Editing an antibody Fv against ribosomal protein uL22

The starting design is an antibody Fv set against large ribosomal subunit protein uL22 from unclassified Candidatus Dependentiae.

Starting design: VH: QVQLVQSGAEVKKPGASVKVSCKASGYTDDDDVYHWVRQAPGQGLEWMGYIFADNGLTKYNEKFKGKATMTSDTSASTAYMELSSLRSDDTAVYYCARYDDGEEDRMYWGQGTTVTVSS VL: DIVMTQSPSTLSASVGDRVTITCKASQSVNKYVAWYQQKPGKAPKLLISDASKLKSGVPSRFSGSGSGTEFTLTISSLQPDDFATYFCQQEDRTPWTFGQGTKLEIK

Target: MQFKAQTRYIWYSPYKLRLLADVIRGKDVVSAMQWLSMYKVKRTVPVYKTLKSAVANAKDRENHEPRDLVVAEVRVDQGPIRHYFKPGAQGRSVPLRARQSHITIVVAPRTDVEKTKNKKNKLAKEA

Predicted structure:
Amino acid sequence: MQFKAQTRYIWYSPYKLRLLADVIRGKDVVSAMQWLSMYKVKRTVPVYKTLKSAVANAKDRENHEPRDLVVAEVRVDQGPIRHYFKPGAQGRSVPLRARQSHITIVVAPRTDVEKTKNKKNKLAKEA
Amino acid sequence: QVQLVQSGAEVKKPGASVKVSCKASGYTDDDDVYHWVRQAPGQGLEWMGYIFADNGLTKYNEKFKGKATMTSDTSASTAYMELSSLRSDDTAVYYCARYDDGEEDRMYWGQGTTVTVSS
Amino acid sequence: DIVMTQSPSTLSASVGDRVTITCKASQSVNKYVAWYQQKPGKAPKLLISDASKLKSGVPSRFSGSGSGTEFTLTISSLQPDDFATYFCQQEDRTPWTFGQGTKLEIK
Repeated sequence: MQFKAQTRYIWYSPYKLRLLADVIRGKDVVSAMQWLSMYKVKRTVPVYKTLKSAVANAKDRENHEPRDLVVAEVRVDQGPIRHYFKPGAQGRSVPLRARQSHITIVVAPRTDVEKTKNKKNKLAKEA
Repeated sequence: QVQLVQSGAEVKKPGASVKVSCKASGYTDDDDVYHWVRQAPGQGLEWMGYIFADNGLTKYNEKFKGKATMTSDTSASTAYMELSSLRSDDTAVYYCARYDDGEEDRMYWGQGTTVTVSS
Repeated sequence: DIVMTQSPSTLSASVGDRVTITCKASQSVNKYVAWYQQKPGKAPKLLISDASKLKSGVPSRFSGSGSGTEFTLTISSLQPDDFATYFCQQEDRTPWTFGQGTKLEIK
């Protein structure tokens, strides 16, 4: 059974967040949380919060502990473009834009991921 | 305006090392991720890895582990890549690139640094 | 590693022609494909991100489409400034990988 959480409208580009997604995808949850804690920049906070929320859902629904979970899926979707202004020369404003992101993290029990992997390996061996 | 200015061309002998610099200017945020990409003569582009300048975390393309070392100096807004134990097949143009998510939402590239390794 | 395979490798065309360059990924990269233009002695220039999102300052004659494993770059009416080499790149996962390039030459 998979447990999902999403954070929308993050004020960081999906481009940069996908680098974090790449690192944590497939890791056990404990290792992923440790890595995010070690890498302390403003963009890791929403990733960590989303992962923590997915883990809380697993605890609430099926009483899974973090040590039993892996990061099964991480998806970073492009959000809306926001427009803002920055001071320019001689009191003029420079129009700027920033893209927001949505992150989705899915965690699953290690045993479920291992069962799927074993079935795939068995099918490949029989082919 | 966002600019990446790289150090000048280098000619090296096999076995030597070279350190390429990439100085950024015009950025408005401190979330710096620098990518390094090489292009051998007449060839396509190869991603070498990235560095998060603020804490020094790196990820390398496995092909370049042990060959390349990426560092940064946040106070100087400069990323570095050192290539060790140079061989003739390390001859290439080396680019740094940085994504600006504040103003332009695009990837900016340095002008490239030609490294030539010859006996 | 995800292999990006471009076709054709070389394309001869005249000003005003419509051209299409295709890029195939060895496995799904969702929509996370960029297209770059490179002229001799210059750094690559980003044209399109996320398969179809045209970057500011890029002429509207450039367009991109695709998802999953197959992507196209289209130039609707070639201009003299468009003769260059074009690369696709997947940005779904590291290592980031580029297509081998398509050289667009004047006929």

Numbering is sequential along each chain, with no antibody scheme applied. Nonpolar and aromatic side chains from both antibody chains gather around target Tyr15 and Leu19, on a helix. Around them, binder aspartates form salt bridges with target Lys16, Arg18, Lys42, Arg43 and Arg99. Every structure and binding verdict here comes from prediction, not measurement. Each mutant is compared with the reference, the best design so far.

1. Light-chain p.Trp96Ile replaces a CDR-L3 ring lying against target Tyr15 and Leu19. Given this edit, the binder is predicted to bind better, and the mutant becomes the reference. The isoleucine only grazes target Leu19, while heavy-chain Phe52 and Tyr99 gain contact with target Lys16. Less bulk may let the heavy chain settle closer.

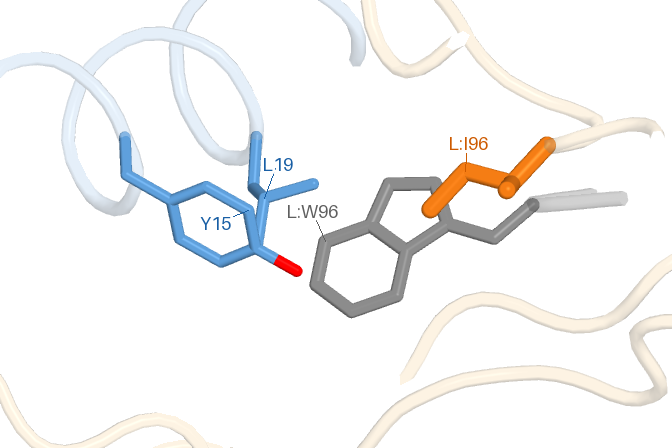
Light-chain p.Trp96Ile, with the old side chain gray, the new one orange, and target Tyr15 and Leu19 blue. These views use one predicted model apiece and draw its polar contacts as dashes; the text counts only contacts that most of the models share.

2. Heavy-chain p.Asp105Tyr / light-chain p.Thr94Tyr replaces a salt bridge to target Arg99 and a hydrogen-bonding partner of target Asp22. Think of the pair as a large predicted downgrade. Both tyrosines find packing, and the first bonds to the backbone of target Arg99, but the original polar links disappear. Added surface probably cannot repay their loss.

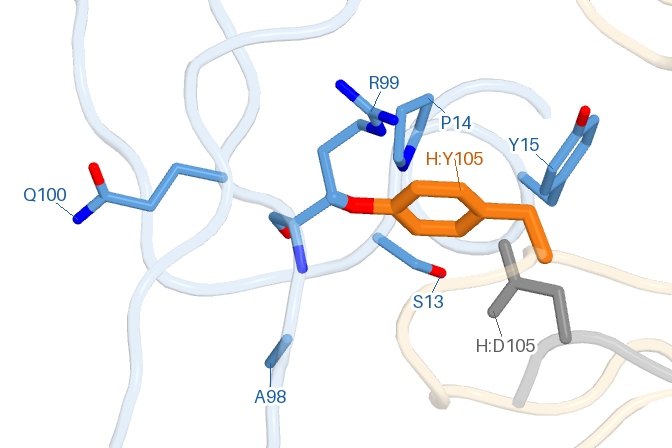
Heavy-chain p.Asp105Tyr beside target Ser13, Pro14, Tyr15 and Arg99.

3. Heavy-chain p.Leu57Arg / heavy-chain p.Tyr99Gly / light-chain p.Tyr32Phe alters three contacts. The leucine touches target Leu20, Trp35 and Tyr39, and the tyrosines hydrogen-bond to target Ser13 and Arg18, respectively. Predicted binding after these edits is far weaker. No reliable pose emerges. Charge on a nonpolar patch, a missing ring and a missing hydroxyl are all plausible causes.

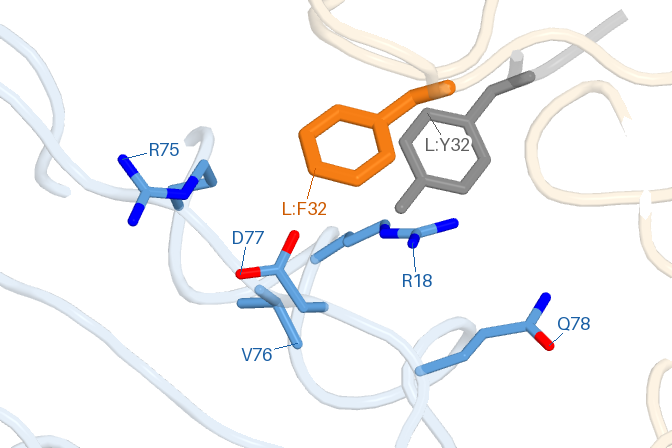
Light-chain p.Tyr32Phe near target Arg18, Val76 and Gln78.

4. Heavy-chain p.Asp31Val / heavy-chain p.His35Trp / light-chain p.Arg93Lys changes an aspartate bridging target Lys16 and Arg43, a histidine bonded to target Tyr15, and an arginine skimming target Asp22 and Arg25. The computed effect on binding is detrimental. Tryptophan keeps the hydrogen bond, but valine forfeits both salt bridges and lysine sits close to positive target Arg25, suggesting an electrostatic cost.

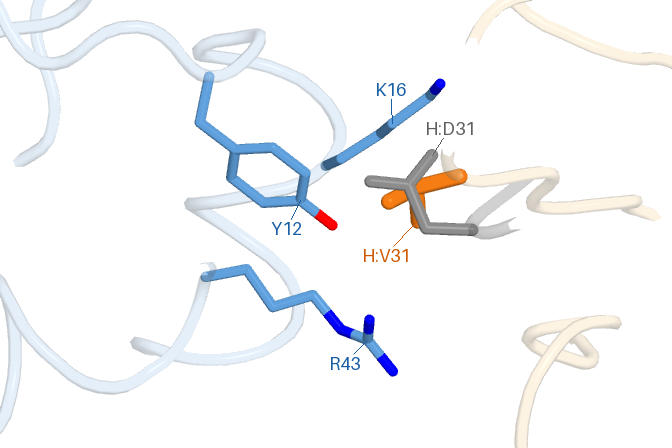
Heavy-chain p.Asp31Val with target Tyr12, Lys16 and Arg43.

5. Heavy-chain p.Glu103Pro changes a CDR-H3 residue that only brushes target Arg97. Summary of the prediction: a neutral change, not carried forward. Proline makes the same marginal contact, so the charge seems to contribute little here.

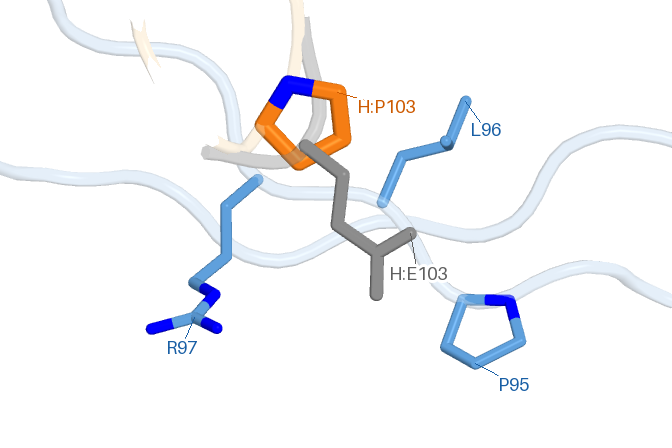
Heavy-chain p.Glu103Pro beside target Pro95, Leu96 and Arg97.

6. Heavy-chain p.Glu103Pro / light-chain p.Lys55Leu pairs that edit near target Arg97 with one at a CDR-L2 position lacking steady target contact. This form is predicted to perform on a par with the reference and is not kept. Neither site gains contacts. Heavy-chain Asp31 and Asp32 lose salt bridges to target Lys16, perhaps offset by the former's new packing against target Tyr12.

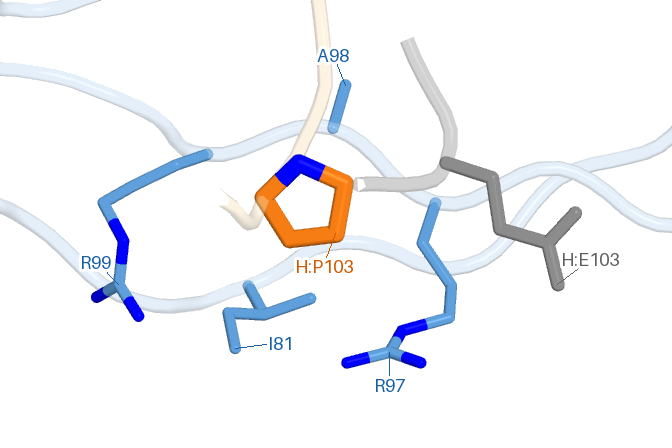
Heavy-chain p.Glu103Pro near target Ile81, Arg97 and Arg99, with the old binder laid onto the new pose.

7. Heavy-chain p.Phe52Leu / p.Asp105Tyr replaces a CDR-H2 ring nestled among target Lys16, Leu19, Leu20 and Arg43, and the aspartate paired with target Arg99. Given these edits, the binder is expected to bind far worse. Leucine scarcely reaches target Arg43, and tyrosine again trades a salt bridge for packing. Either loss could explain the drop.

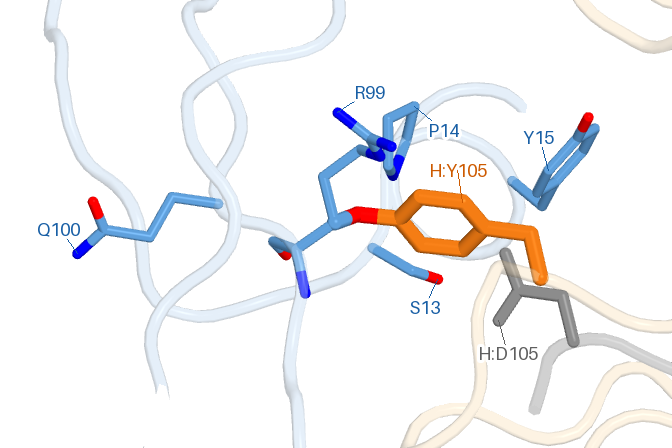
Heavy-chain p.Asp105Tyr with target Ser13, Pro14, Tyr15 and Arg99.

8. Heavy-chain p.Tyr99His / light-chain p.Ser52Thr changes a tyrosine touching target Ser13, Tyr15 and Lys16, and a serine without lasting target contact. Think of this as a predicted upgrade; both edits enter the reference. Histidine stays against target Tyr15, and threonine remains unengaged. New hydrogen bonds join heavy-chain Asp101 to target Ser13 and light-chain Glu91 to target Arg18. The smaller ring may give its neighbours room, though neither edit is tested alone.

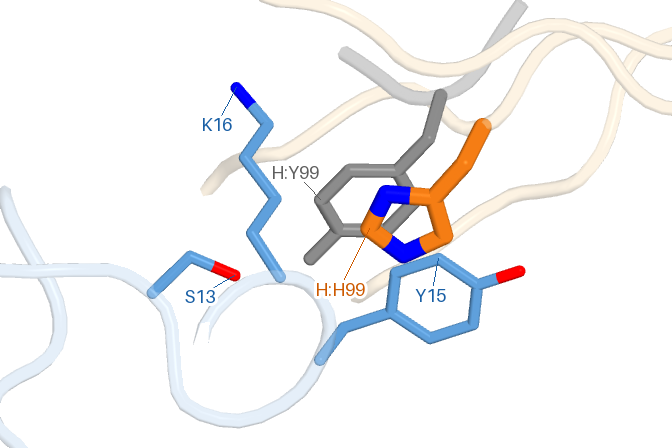
Heavy-chain p.Tyr99His beside target Ser13, Tyr15 and Lys16.

9. Heavy-chain p.Leu57Phe / p.His99Phe changes the leucine against target Trp35 and Tyr39 and the histidine against target Tyr15. Modelled binding afterwards is about the same, and the reference stands. The first ring adds target Val23 and the second target Ser13 and Lys16, but heavy-chain Asp101 loses its bond to that serine. Gains and losses may cancel.

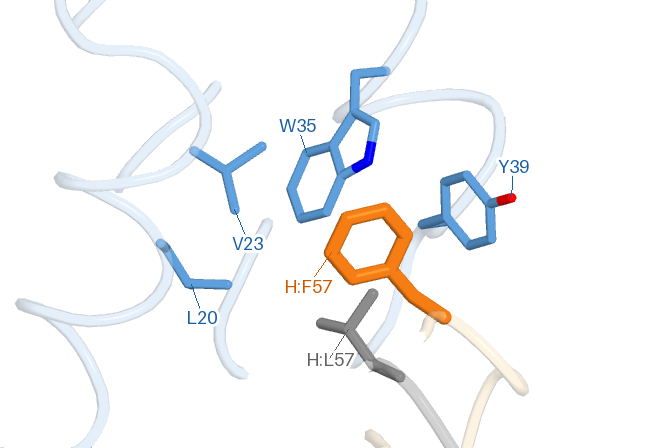
Heavy-chain p.Leu57Phe among target Leu20, Val23, Trp35 and Tyr39.

10. Heavy-chain p.His35Thr shrinks a hydrogen-bonding partner of target Tyr15. The expected effect on binding is neutral, and the edit is not kept. Threonine makes the same bond, which apparently needs no ring.

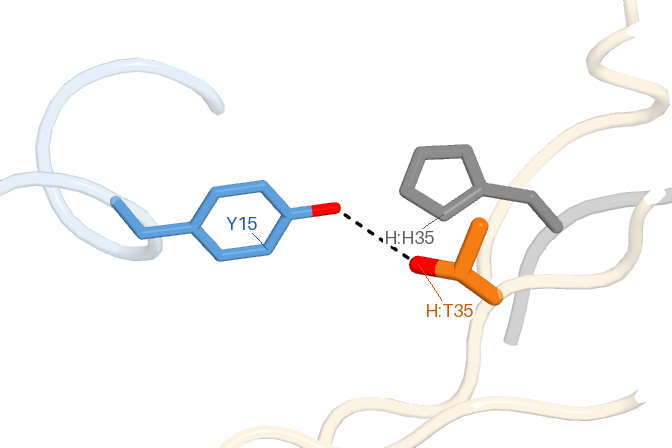
Heavy-chain p.His35Thr beside target Tyr15.

11. Heavy-chain p.Val33Thr / p.Tyr50Glu / p.Asp101Trp changes two residues covering target Leu19 and an aspartate linked to target Ser13 and Lys16. Summary of the prediction: a large setback. The complex has no trustworthy pose. Polar groups around the leucine, or a bulky ring replacing the charged anchor, could be responsible.

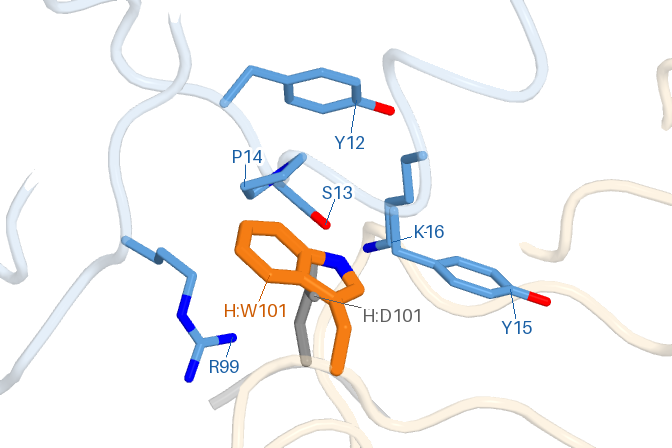
Heavy-chain p.Asp101Trp laid onto the earlier design's pose, near target Ser13, Lys16 and Arg99.

12. Heavy-chain p.Asp100Glu / heavy-chain p.Glu103Pro / light-chain p.Lys55Leu involves only one residue in steady contact: heavy-chain Glu103, now linked to target Arg97 and Arg99. This form is predicted to outperform the reference and replaces it. Proline rests against target Arg97. Heavy-chain Asp31, Val33 and Phe52 gain packing, while salt bridges to target Lys16 are lost, so the contacts do not clearly explain the gain. The last two edits are neutral together in mutant 6, which hints at a role for heavy-chain Glu100, but the reference has changed since.

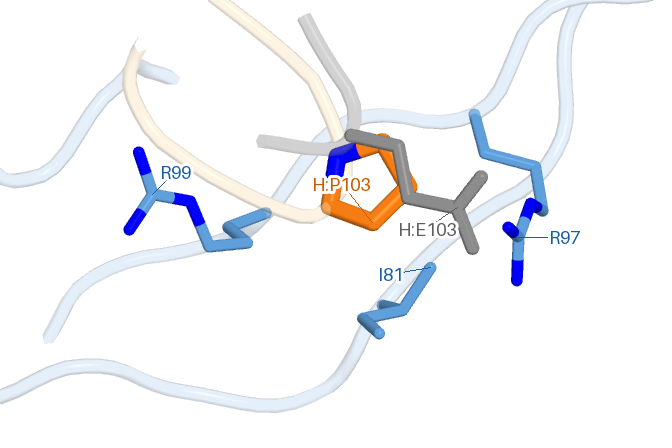
Heavy-chain p.Glu103Pro with target Ile81, Arg97 and Arg99.

13. Heavy-chain p.Ala53Ser adds a hydroxyl at a CDR-H2 position with no stable target contact. Given this edit, the binder is predicted to bind no differently, and the edit is not kept. Serine also stays unengaged, and new polar links elsewhere bring no evident benefit.

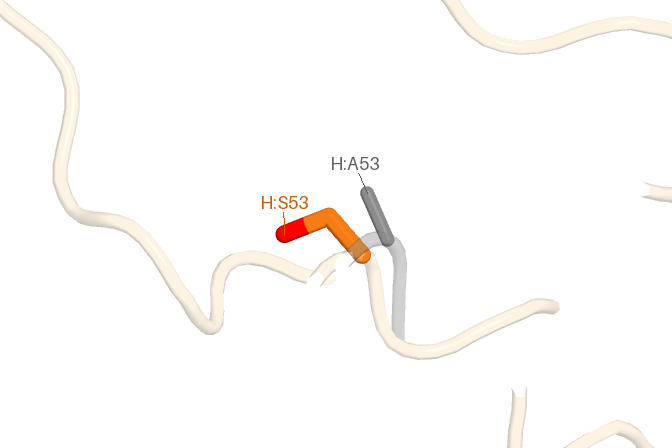
Heavy-chain p.Ala53Ser, with no target residue close enough to draw.

14. Heavy-chain p.Thr28Tyr / light-chain p.Glu91Tyr / light-chain p.Thr94Tyr enlarges residues that respectively bond to target Lys86, graze target Tyr15 and Arg18, and bond to target Asp22. Predicted binding afterwards is far weaker. With no dependable pose, crowding is only a guess, though mutant 2 also has tyrosine at light-chain position 94.

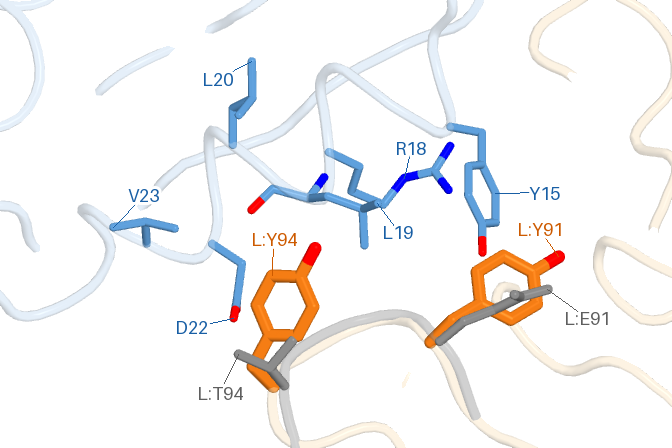
Light-chain p.Glu91Tyr / p.Thr94Tyr laid onto the earlier design's pose, near target Tyr15, Arg18, Leu19 and Asp22.

15. Heavy-chain p.Val33Glu / light-chain p.Tyr32Leu changes a valine against target Lys16 and a tyrosine that lies on target Arg18 and bonds to the backbone of target Val76. The computed effect on binding is strongly detrimental. Glutamate gains a salt bridge to target Lys16 but also presses on nonpolar target Leu19. Leucine keeps the arginine contact without the backbone bond. Buried charge, the lost bond or both may outweigh the new bridge.

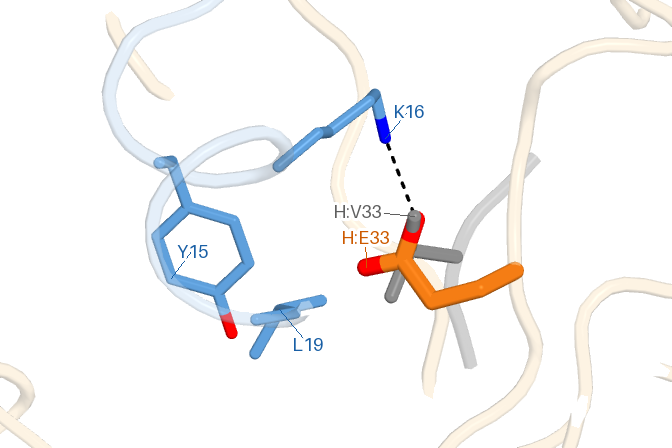
Heavy-chain p.Val33Glu beside target Tyr15, Lys16 and Leu19.

16. Heavy-chain p.Asp30Glu / p.Phe52Glu / p.Asp101Ala changes a salt-bridge partner of target Lys86, the ring over target Leu19 and Leu20, and an aspartate now linking target Ser13 and Arg99. Summary of the prediction: a large setback. The binder cannot be placed with confidence. Charge against the leucines and the lost polar anchor are likely contributors.

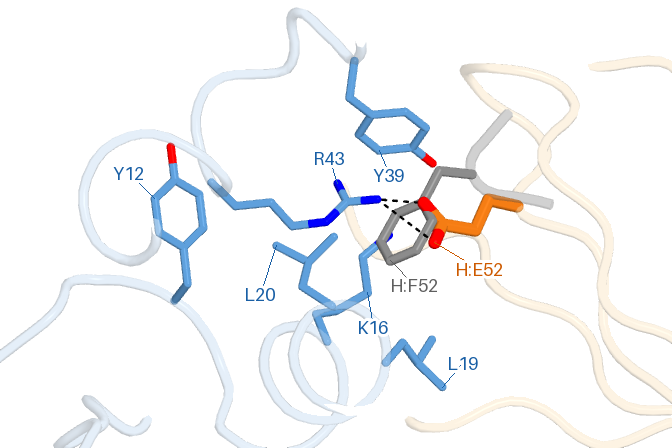
Heavy-chain p.Phe52Glu among target Lys16, Leu19, Leu20 and Arg43.

The best design is mutant 12, carrying heavy-chain p.Tyr99His / p.Asp100Glu / p.Glu103Pro and light-chain p.Ser52Thr / p.Lys55Leu / p.Trp96Ile. It has a confidently modelled interface and is predicted to bind far better than the start.

Final design: VH: QVQLVQSGAEVKKPGASVKVSCKASGYTDDDDVYHWVRQAPGQGLEWMGYIFADNGLTKYNEKFKGKATMTSDTSASTAYMELSSLRSDDTAVYYCARHEDGPEDRMYWGQGTTVTVSS VL: DIVMTQSPSTLSASVGDRVTITCKASQSVNKYVAWYQQKPGKAPKLLISDATKLLSGVPSRFSGSGSGTEFTLTISSLQPDDFATYFCQQEDRTPITFGQGTKLEIK

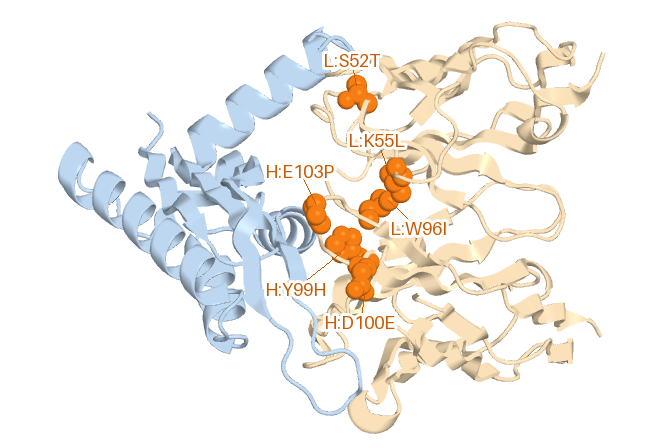
The final complex, with the target pale blue, the binder pale orange and side chains that differ from the start as orange spheres.

The predictions favor a nonpolar cover over target Leu19, Leu20, Trp35 and Tyr39: aromatic heavy-chain Tyr50 and Phe52, with leucine or phenylalanine at heavy-chain 57. Near target Tyr15 they favor isoleucine over tryptophan at light-chain 96, the only gain traced to a single edit. Histidine or phenylalanine suits heavy-chain 99, and histidine or threonine supplies the hydrogen bond at heavy-chain 35.

Around this core, they favor aspartates at heavy-chain 31, 101 and 105, facing target Arg43 and Arg99, and hydrogen bonds from light-chain Tyr32 and Thr94 to target Val76 and Asp22. They disfavor charge at heavy-chain 33, 50, 52 and 57, and large rings in place of the small polar anchors, although these warnings all rest on combined edits.